User: The target is a bacterial two-component system response regulator.

Target sequence: MHKTIVYIEDDTEMIELIRLALDKRGFEIIGALGGSKGLEIIFETIPDLILLDLMMPEMDGWDVFHQIKSNESTKNIPIVIISAKAQPIDRLLGIEIAKVDDYLTKPFKIQELVDSIERQLQ

Starting minibinder sequence: MIEVTIRARREGGRYIYAVLLHDTETDDEYIFSFESPDLSAPEFVEYGLRRIAKTMYEYGLNPDPESLRNAREVLRARAEALQ

Backbone model:
């Protein structure tokens, strides 16, 4: 039985590439196009892990993060942030202040993502 | 050699590229995305190639001539498909 991951991202092509890369490693990826759709899917499916892109034009990724954390049914689902914001302060804000489970910066090596997912799901 | 997979779409007068690099010697894979303005097919290819080569360099990957020829051919195929 594969683990189910919801990937919230507004770029359909990126969703498909991540699906391709992670499917051959045994993960089931449910792509969610944008924050509002992502929240609907998360609340309906209760995935094992969430991949969340912060850089979405219609909804601030941090708003999505906070809505997940404020719902009793989803607040304990691990969230791995994927972001183009790579400055040390961005990582500090994510890891130390918001307490995200992990923070990966684009561009990234697929094995780094796999390692993060595996750590969170053990 | 670095093998390249490219997906692309046109949206709102822009092109959006999503790129997977596969280093066939180490089996490592790298993923990234970027945008360009609306470009002619040759410009789409040149813009994409420049951004891909820069990313290869930033990751310490060798943008050797064979890898760049492969990337150019993939980009040409994407440009034609987006017509």
């Amino acid at each position: 039985m594969h683990k189910t991951i919801v990937y919230i991202e507004d770029d359909t092509e990126m969703i498909e590439l991540i699906r391709l890369a992670l499917d051959k490693r045994g993960f089931e990826i449910i792509g969610a196009l944008g924050g509002s759709k992502g929240l609907e899917i998360i609340f309906e499916t209760i995935p094992d892990l969430i991949l969340l892109d912060l850089m979405m034009p219609e909804m601030d990724g941090w708003d999505v993060f906070h809505q997940i954390k404020s719902n009793e049914s989803t607040k304990n689902i691990p969230i791995v942030i994927i972001s183009a914001k790579a400055q040390p302060i961005d990582r500090l804000l994510g890891i130390e202040i918001a307490k995200v489970d992990d923070y990966l910066t684009k561009p990234f090596k697929i094995q780094e993502l796999v390692d993060s997912i595996e750590r969170q799901l053990q | 050699m670095i093998e390249v997979t490219i997906r692309a779409r046109r949206e709102g007068g822009r092109y959006i590229y999503a790129v997977l690099l596969h280093d066939t010697e180490t089996d490592d894979e790298y993923i990234f995305s970027f945008e360009s303005p609306d470009l002619s097919a040759p410009e789409f290819v040149e813009y994409g190639l420049r951004r891909i080569a820069k990313t290869m360099y930033e990751y310490g990957l060798n943008p050797d001539p064979e890898s760049l020829r492969n990337a150019r051919e993939v980009l040409r195929a994407r440009a034609e498909a987006l017509q």

All structures and mutation effects here come from computational prediction, not measurement. What happens with the binder mutations I31L and S33N?

Model: This design comes out ahead in the prediction and becomes the template, the basis for further mutations. Like isoleucine, L31 on binder strand 3 nestles among target M14, L17, I18, F108 and I110, with a backbone hydrogen bond to F108. N33 adds hydrogen bonds to target D11 and K106 that the shorter serine lacks. Either mutation could account for the gain.

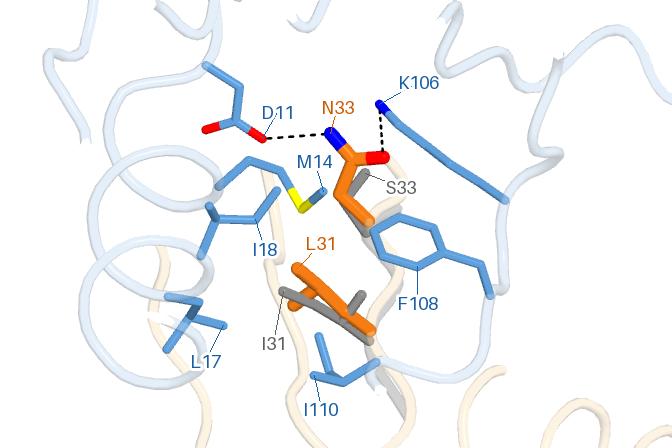
I31L and S33N near target D11, M14, K106 and F108, with old side chains gray, new ones orange and target residues blue. These views use one predicted model apiece and draw its polar contacts as dashes; the text goes by what most predictions agree on, which may be fewer bonds.

User: What about R9T with L20V?

Model: The pair is predicted to be deleterious. In the template, binder R9 on strand 1 forms a salt bridge with target D11, and binder L20 on strand 2 touches target L17. Shorter side chains might lose both contacts, but the mutant cannot be placed reliably enough to tell.

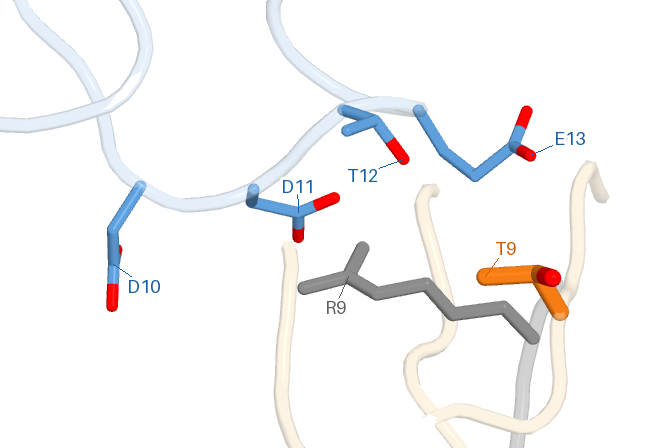
R9T beside target D10, D11 and E13.

User: How do V19L and D28L fare?

Model: They come out far behind, with no dependable model of the complex. In the template, binder V19 only grazes target L17, while D28 on strand 3 pairs with target K109. Leucine cannot form that salt bridge, which may contribute, though extra bulk at position 19 could also disturb the fold.

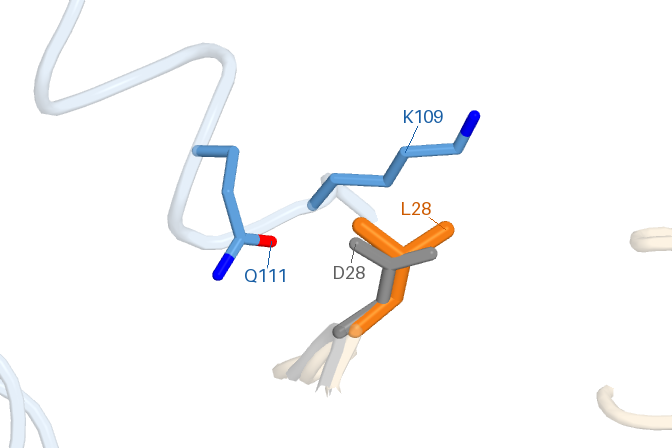
D28L near target K109 and Q111.

User: And F32I alone?

Model: It is predicted to be neutral, so the template stays. Either side chain on strand 3 rests against target P107, suggesting that this contact does not need an aromatic ring. Nearby contacts shift: binder L20 gains target I110, for example, while binder L31 loses target L17.

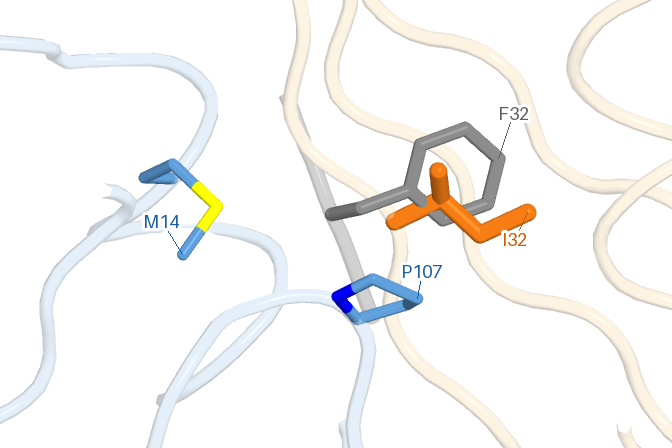
F32I with target M14 and P107.

User: What do R9A and E29W do?

Model: This design falls behind the template. Binder A9 loses the salt bridge to target D11, and W29 on strand 3 loses the one to target K24, though it keeps its backbone hydrogen bond to target I110. Lost charge pairing is a plausible cause, but this design cannot separate the two positions.

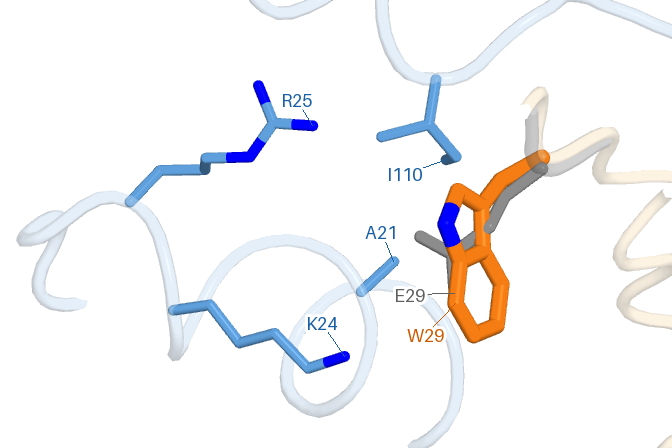
E29W near target K24, R25 and I110.

User: How about R9I with Y30D?

Model: The prediction puts them far behind and leaves the binding geometry uncertain. Isoleucine cannot replace binder R9's charge opposite target D11, and aspartate removes the strand 3 ring that lies against target K109. Either loss could matter.

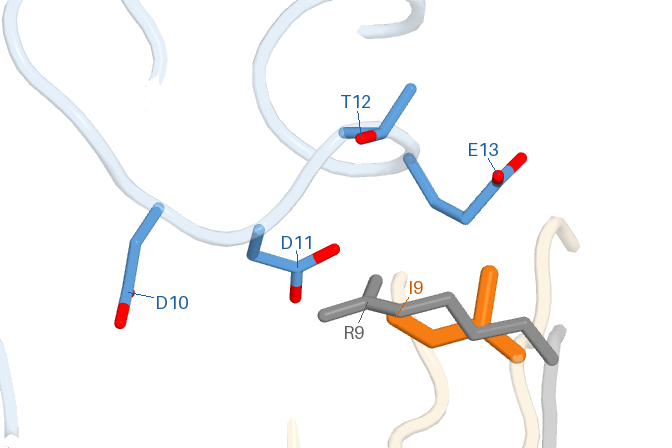
R9I beside target D10, D11 and E13.

User: What follows from L21V and N33S?

Model: The design comes out about level, and neither mutation is kept. Binder position 21 has no consistent target contact either way. S33 touches target M14 but gives up the hydrogen bonds to D11 and K106. Those bonds may be dispensable, or new contacts elsewhere, such as binder L20 with target A21, may compensate.

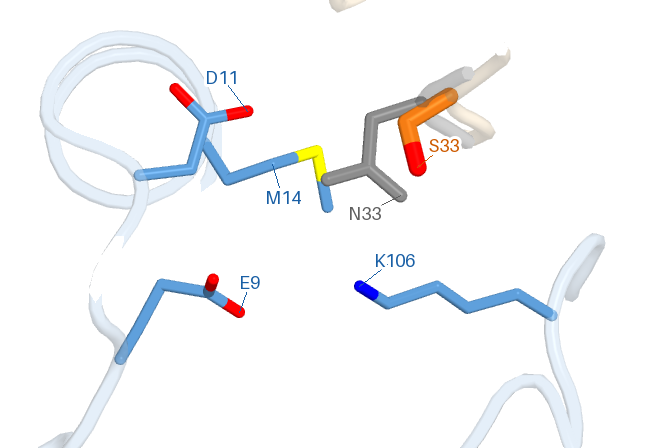
N33S near target D11, M14 and K106.

User: And R9E by itself?

Model: It is predicted to be deleterious. The salt bridge to target D11 disappears, and the new glutamate sits near the similarly charged target E13. This isolated change suggests that the acidic patch prefers a positive partner, consistent with the other designs that replace binder R9.

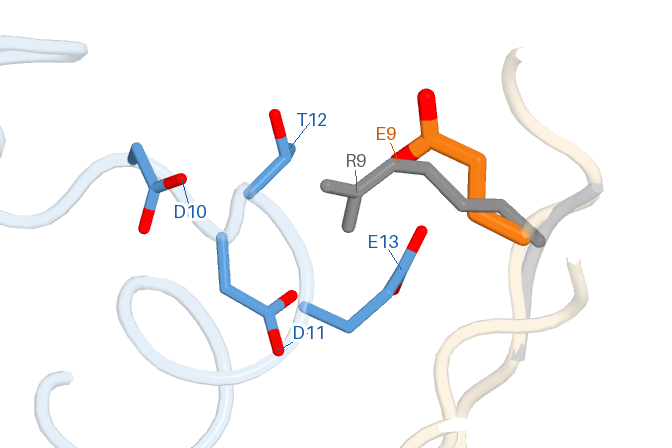
R9E beside target D10, D11 and E13.

User: What about T5I with Y59L?

Model: This pair comes out far ahead and becomes the template. On binder strand 1, I5 brushes target L17 and L20, where threonine brushes only L17. On the binder's helix 1, L59 stays against target P107 but loses tyrosine's hydrogen bond to its backbone. Binder L20 also gains contact with target I110. A better hydrophobic fit is possible, but these modest changes do not readily explain so large a gain.

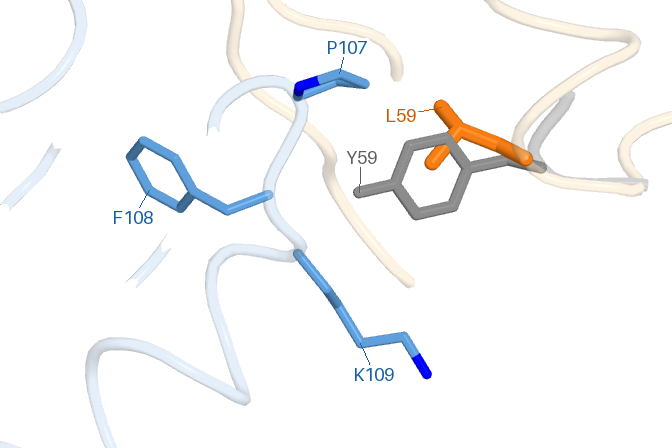
Y59L near target P107, F108 and K109.

User: How do N33Y and T55Y compare with that template?

Model: They are predicted to be strongly deleterious. Binder Y33 touches target M14 and K106 but lacks asparagine's hydrogen bonds, while Y55 on helix 1 meets target P107 as threonine does. Since the earlier S33 design loses those bonds without falling behind, the bulk of one or both tyrosines is a likelier cause.

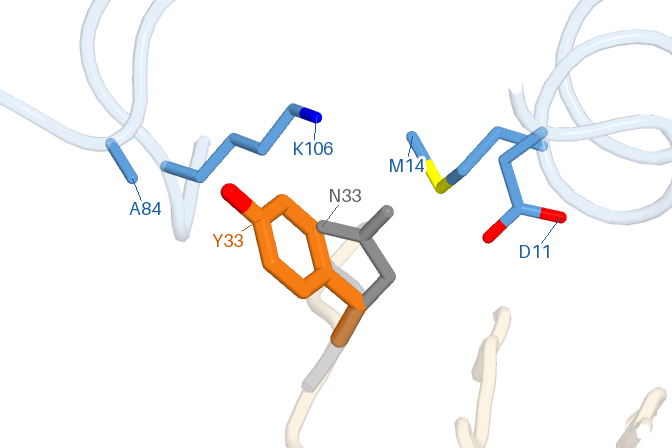
N33Y near target D11, M14 and K106.

User: What does the binder mutation L20W do?

Model: It comes out behind. Leucine here contacts target I110, whereas tryptophan also reaches target L17, L20 and A21. Meanwhile, binder E29 loses its salt bridges to target K24 and R25. The large ring may shift how the surfaces meet, so touching more residues need not mean fitting better.

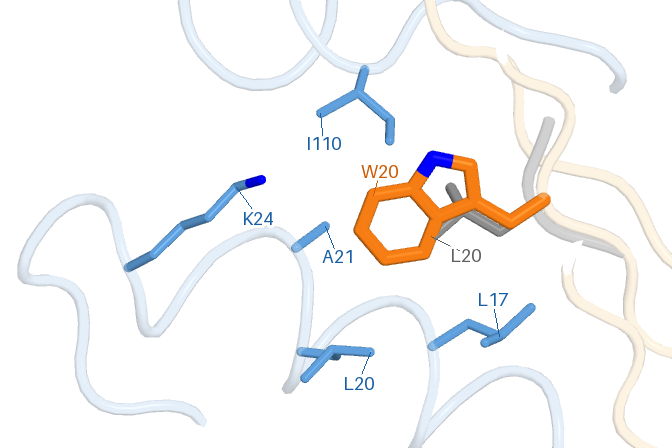
Binder L20W among target L17, L20, A21 and I110.

User: And E29A?

Model: The predicted effect is neutral, and the template keeps E29. Alanine gives up the salt bridges to target K24 and R25 but retains the packing and backbone hydrogen bond with target I110. Those bridges therefore seem to add little, and their loss alone probably does not explain the L20W result.

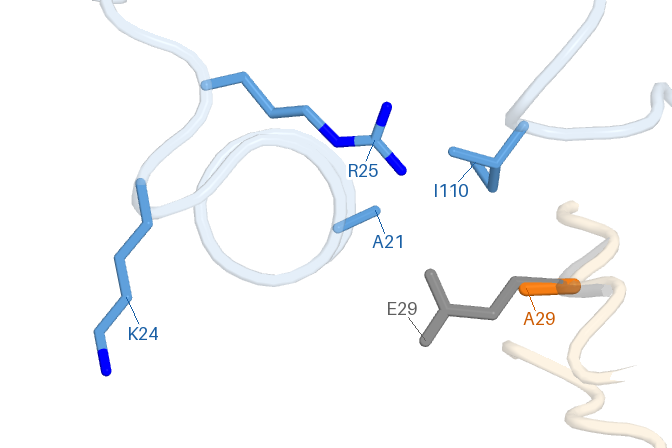
E29A near target K24, R25 and I110.

User: What happens with Y30L and N33H?

Model: Together they land far behind. Binder L30 still meets target K109, and H33 keeps the hydrogen bonds to target D11 and K106 while lying against both. Binder D28 stops packing against K109, but with so much preserved, the contacts do not explain the size of the drop.

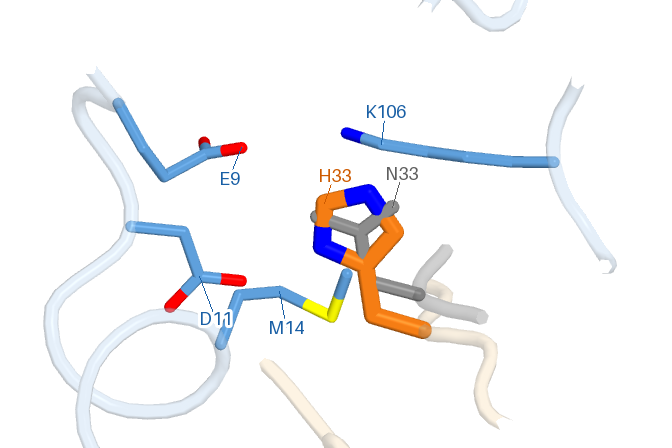
N33H near target D11, M14 and K106.

User: How about L31W with T55M?

Model: The combination is predicted to be strongly deleterious, and no reliable arrangement emerges. In the template, binder L31 occupies the hydrophobic pocket around target M14, I18 and F108, and binder T55 touches target P107. Tryptophan may be too large for the pocket, though methionine could contribute too.

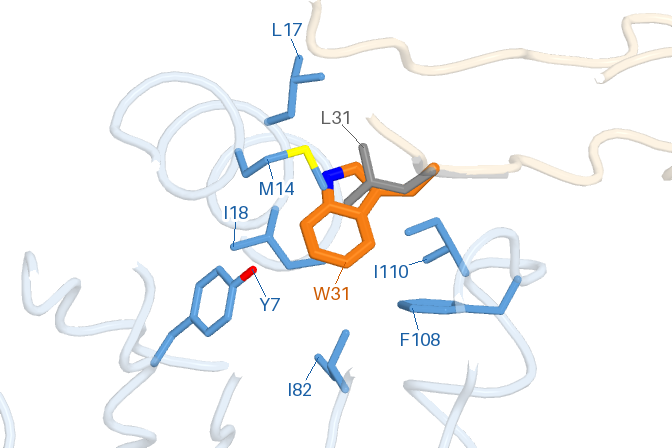
L31W among target M14, I18, F108 and I110.

User: And L31D with T55I?

Model: These also come out far behind, again without a trustworthy placement. Aspartate would bring a charge into the target's nonpolar pocket, which is usually costly because it must shed water. The effect of binder I55, at the position beside target P107, cannot be separated out.

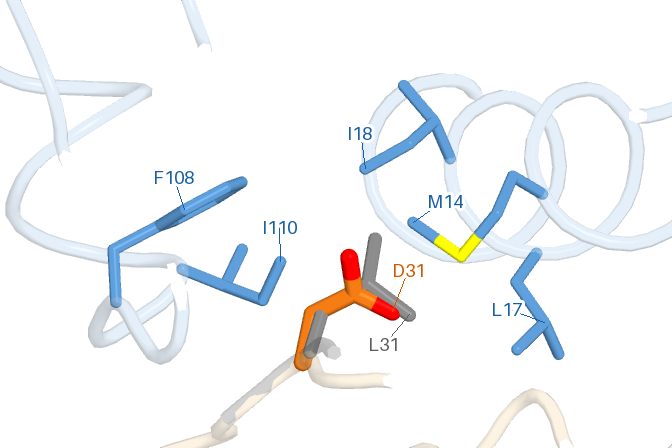
L31D among target M14, L17, I18 and F108.

User: What do R7I and L31Q do?

Model: They fall far behind in the prediction. On binder strand 1, I7 still lies against target E13, E16 and L17 but loses arginine's salt bridge to E13. Binder Q31 stays in the pocket and hydrogen bonds to the backbone of target M14, yet loses target I110. Binder E29's salt bridges also disappear. Burying a polar amide, removing the arginine, or both could be responsible.

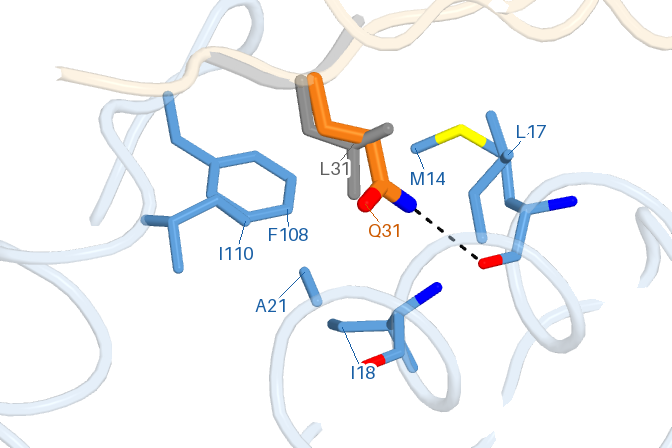
L31Q among target M14, I18, F108 and I110.

User: What about E29Q with L31W?

Model: This pair is predicted to be strongly deleterious. Binder Q29 loses the same salt bridges as the tolerated alanine, so suspicion falls on W31. It keeps leucine's contacts and extends to target Y7, I82 and K106, while binder N33 loses its hydrogen bond to target D11. That suggests an overfilled pocket.

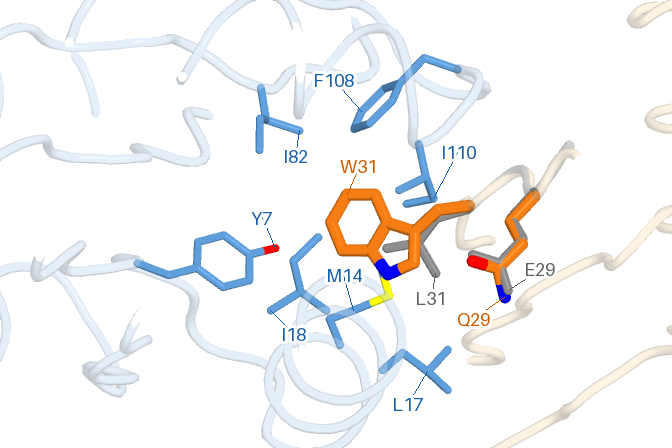
L31W and E29Q with target Y7, M14, I82, F108 and I110.

User: And Y57R?

Model: It comes out ahead and joins the template. Neither tyrosine nor arginine at this position on binder helix 1 makes a consistent target contact, so the interface offers no direct explanation. An effect on the binder's own fold or charge is possible.

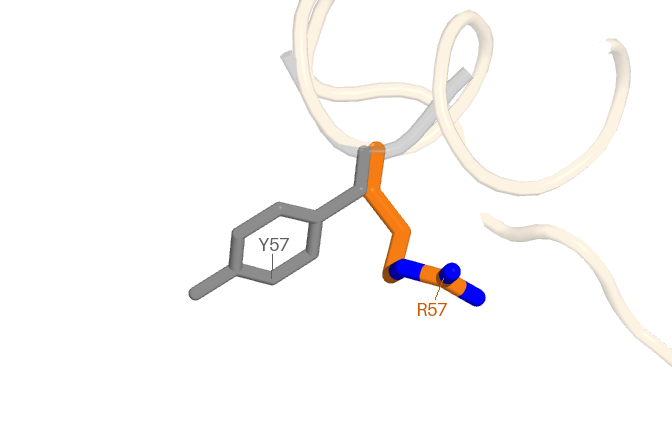
Y57R on the binder, with no target residue close enough to show.

User: Which design is best overall?

Model: The one carrying T5I, I31L, S33N, Y57R and Y59L. It comes out far ahead of the start, with a confidently predicted interface.

Its sequence: MIEVIIRARREGGRYIYAVLLHDTETDDEYLFNFESPDLSAPEFVEYGLRRIAKTMRELGLNPDPESLRNAREVLRARAEALQ

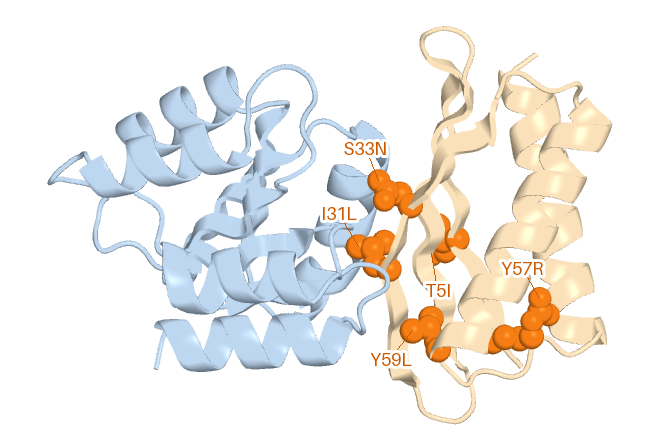
The final complex, with the target pale blue, the binder pale orange and side chains that differ from the start as orange spheres.

User: What does this target want from a binder?

Model: The predictions favor a binder strand that pairs its backbone with target F108 and I110 and places a medium-sized hydrophobic residue, L31, in the pocket they form with M14, L17 and I18. Designs with tryptophan, aspartate or glutamine there all fall far behind, although each carries another mutation.

Around that pocket, the predictions favor moderate bulk: binder L20 against target L17 and I110, I5 nearby, T55 and L59 against target P107, and a small polar residue at position 33. Binder position 32 accepts phenylalanine or isoleucine.

They also favor positive charge opposite target D11 and E13, supplied by binder R9 and, less certainly, R7. Binder D28 and Y30 seem worth keeping beside target K109, though neither is changed alone, whereas E29's salt bridges appear optional. The features to avoid are negative charge at binder position 9, polar groups in the pocket, and oversized rings at positions 20 and 31.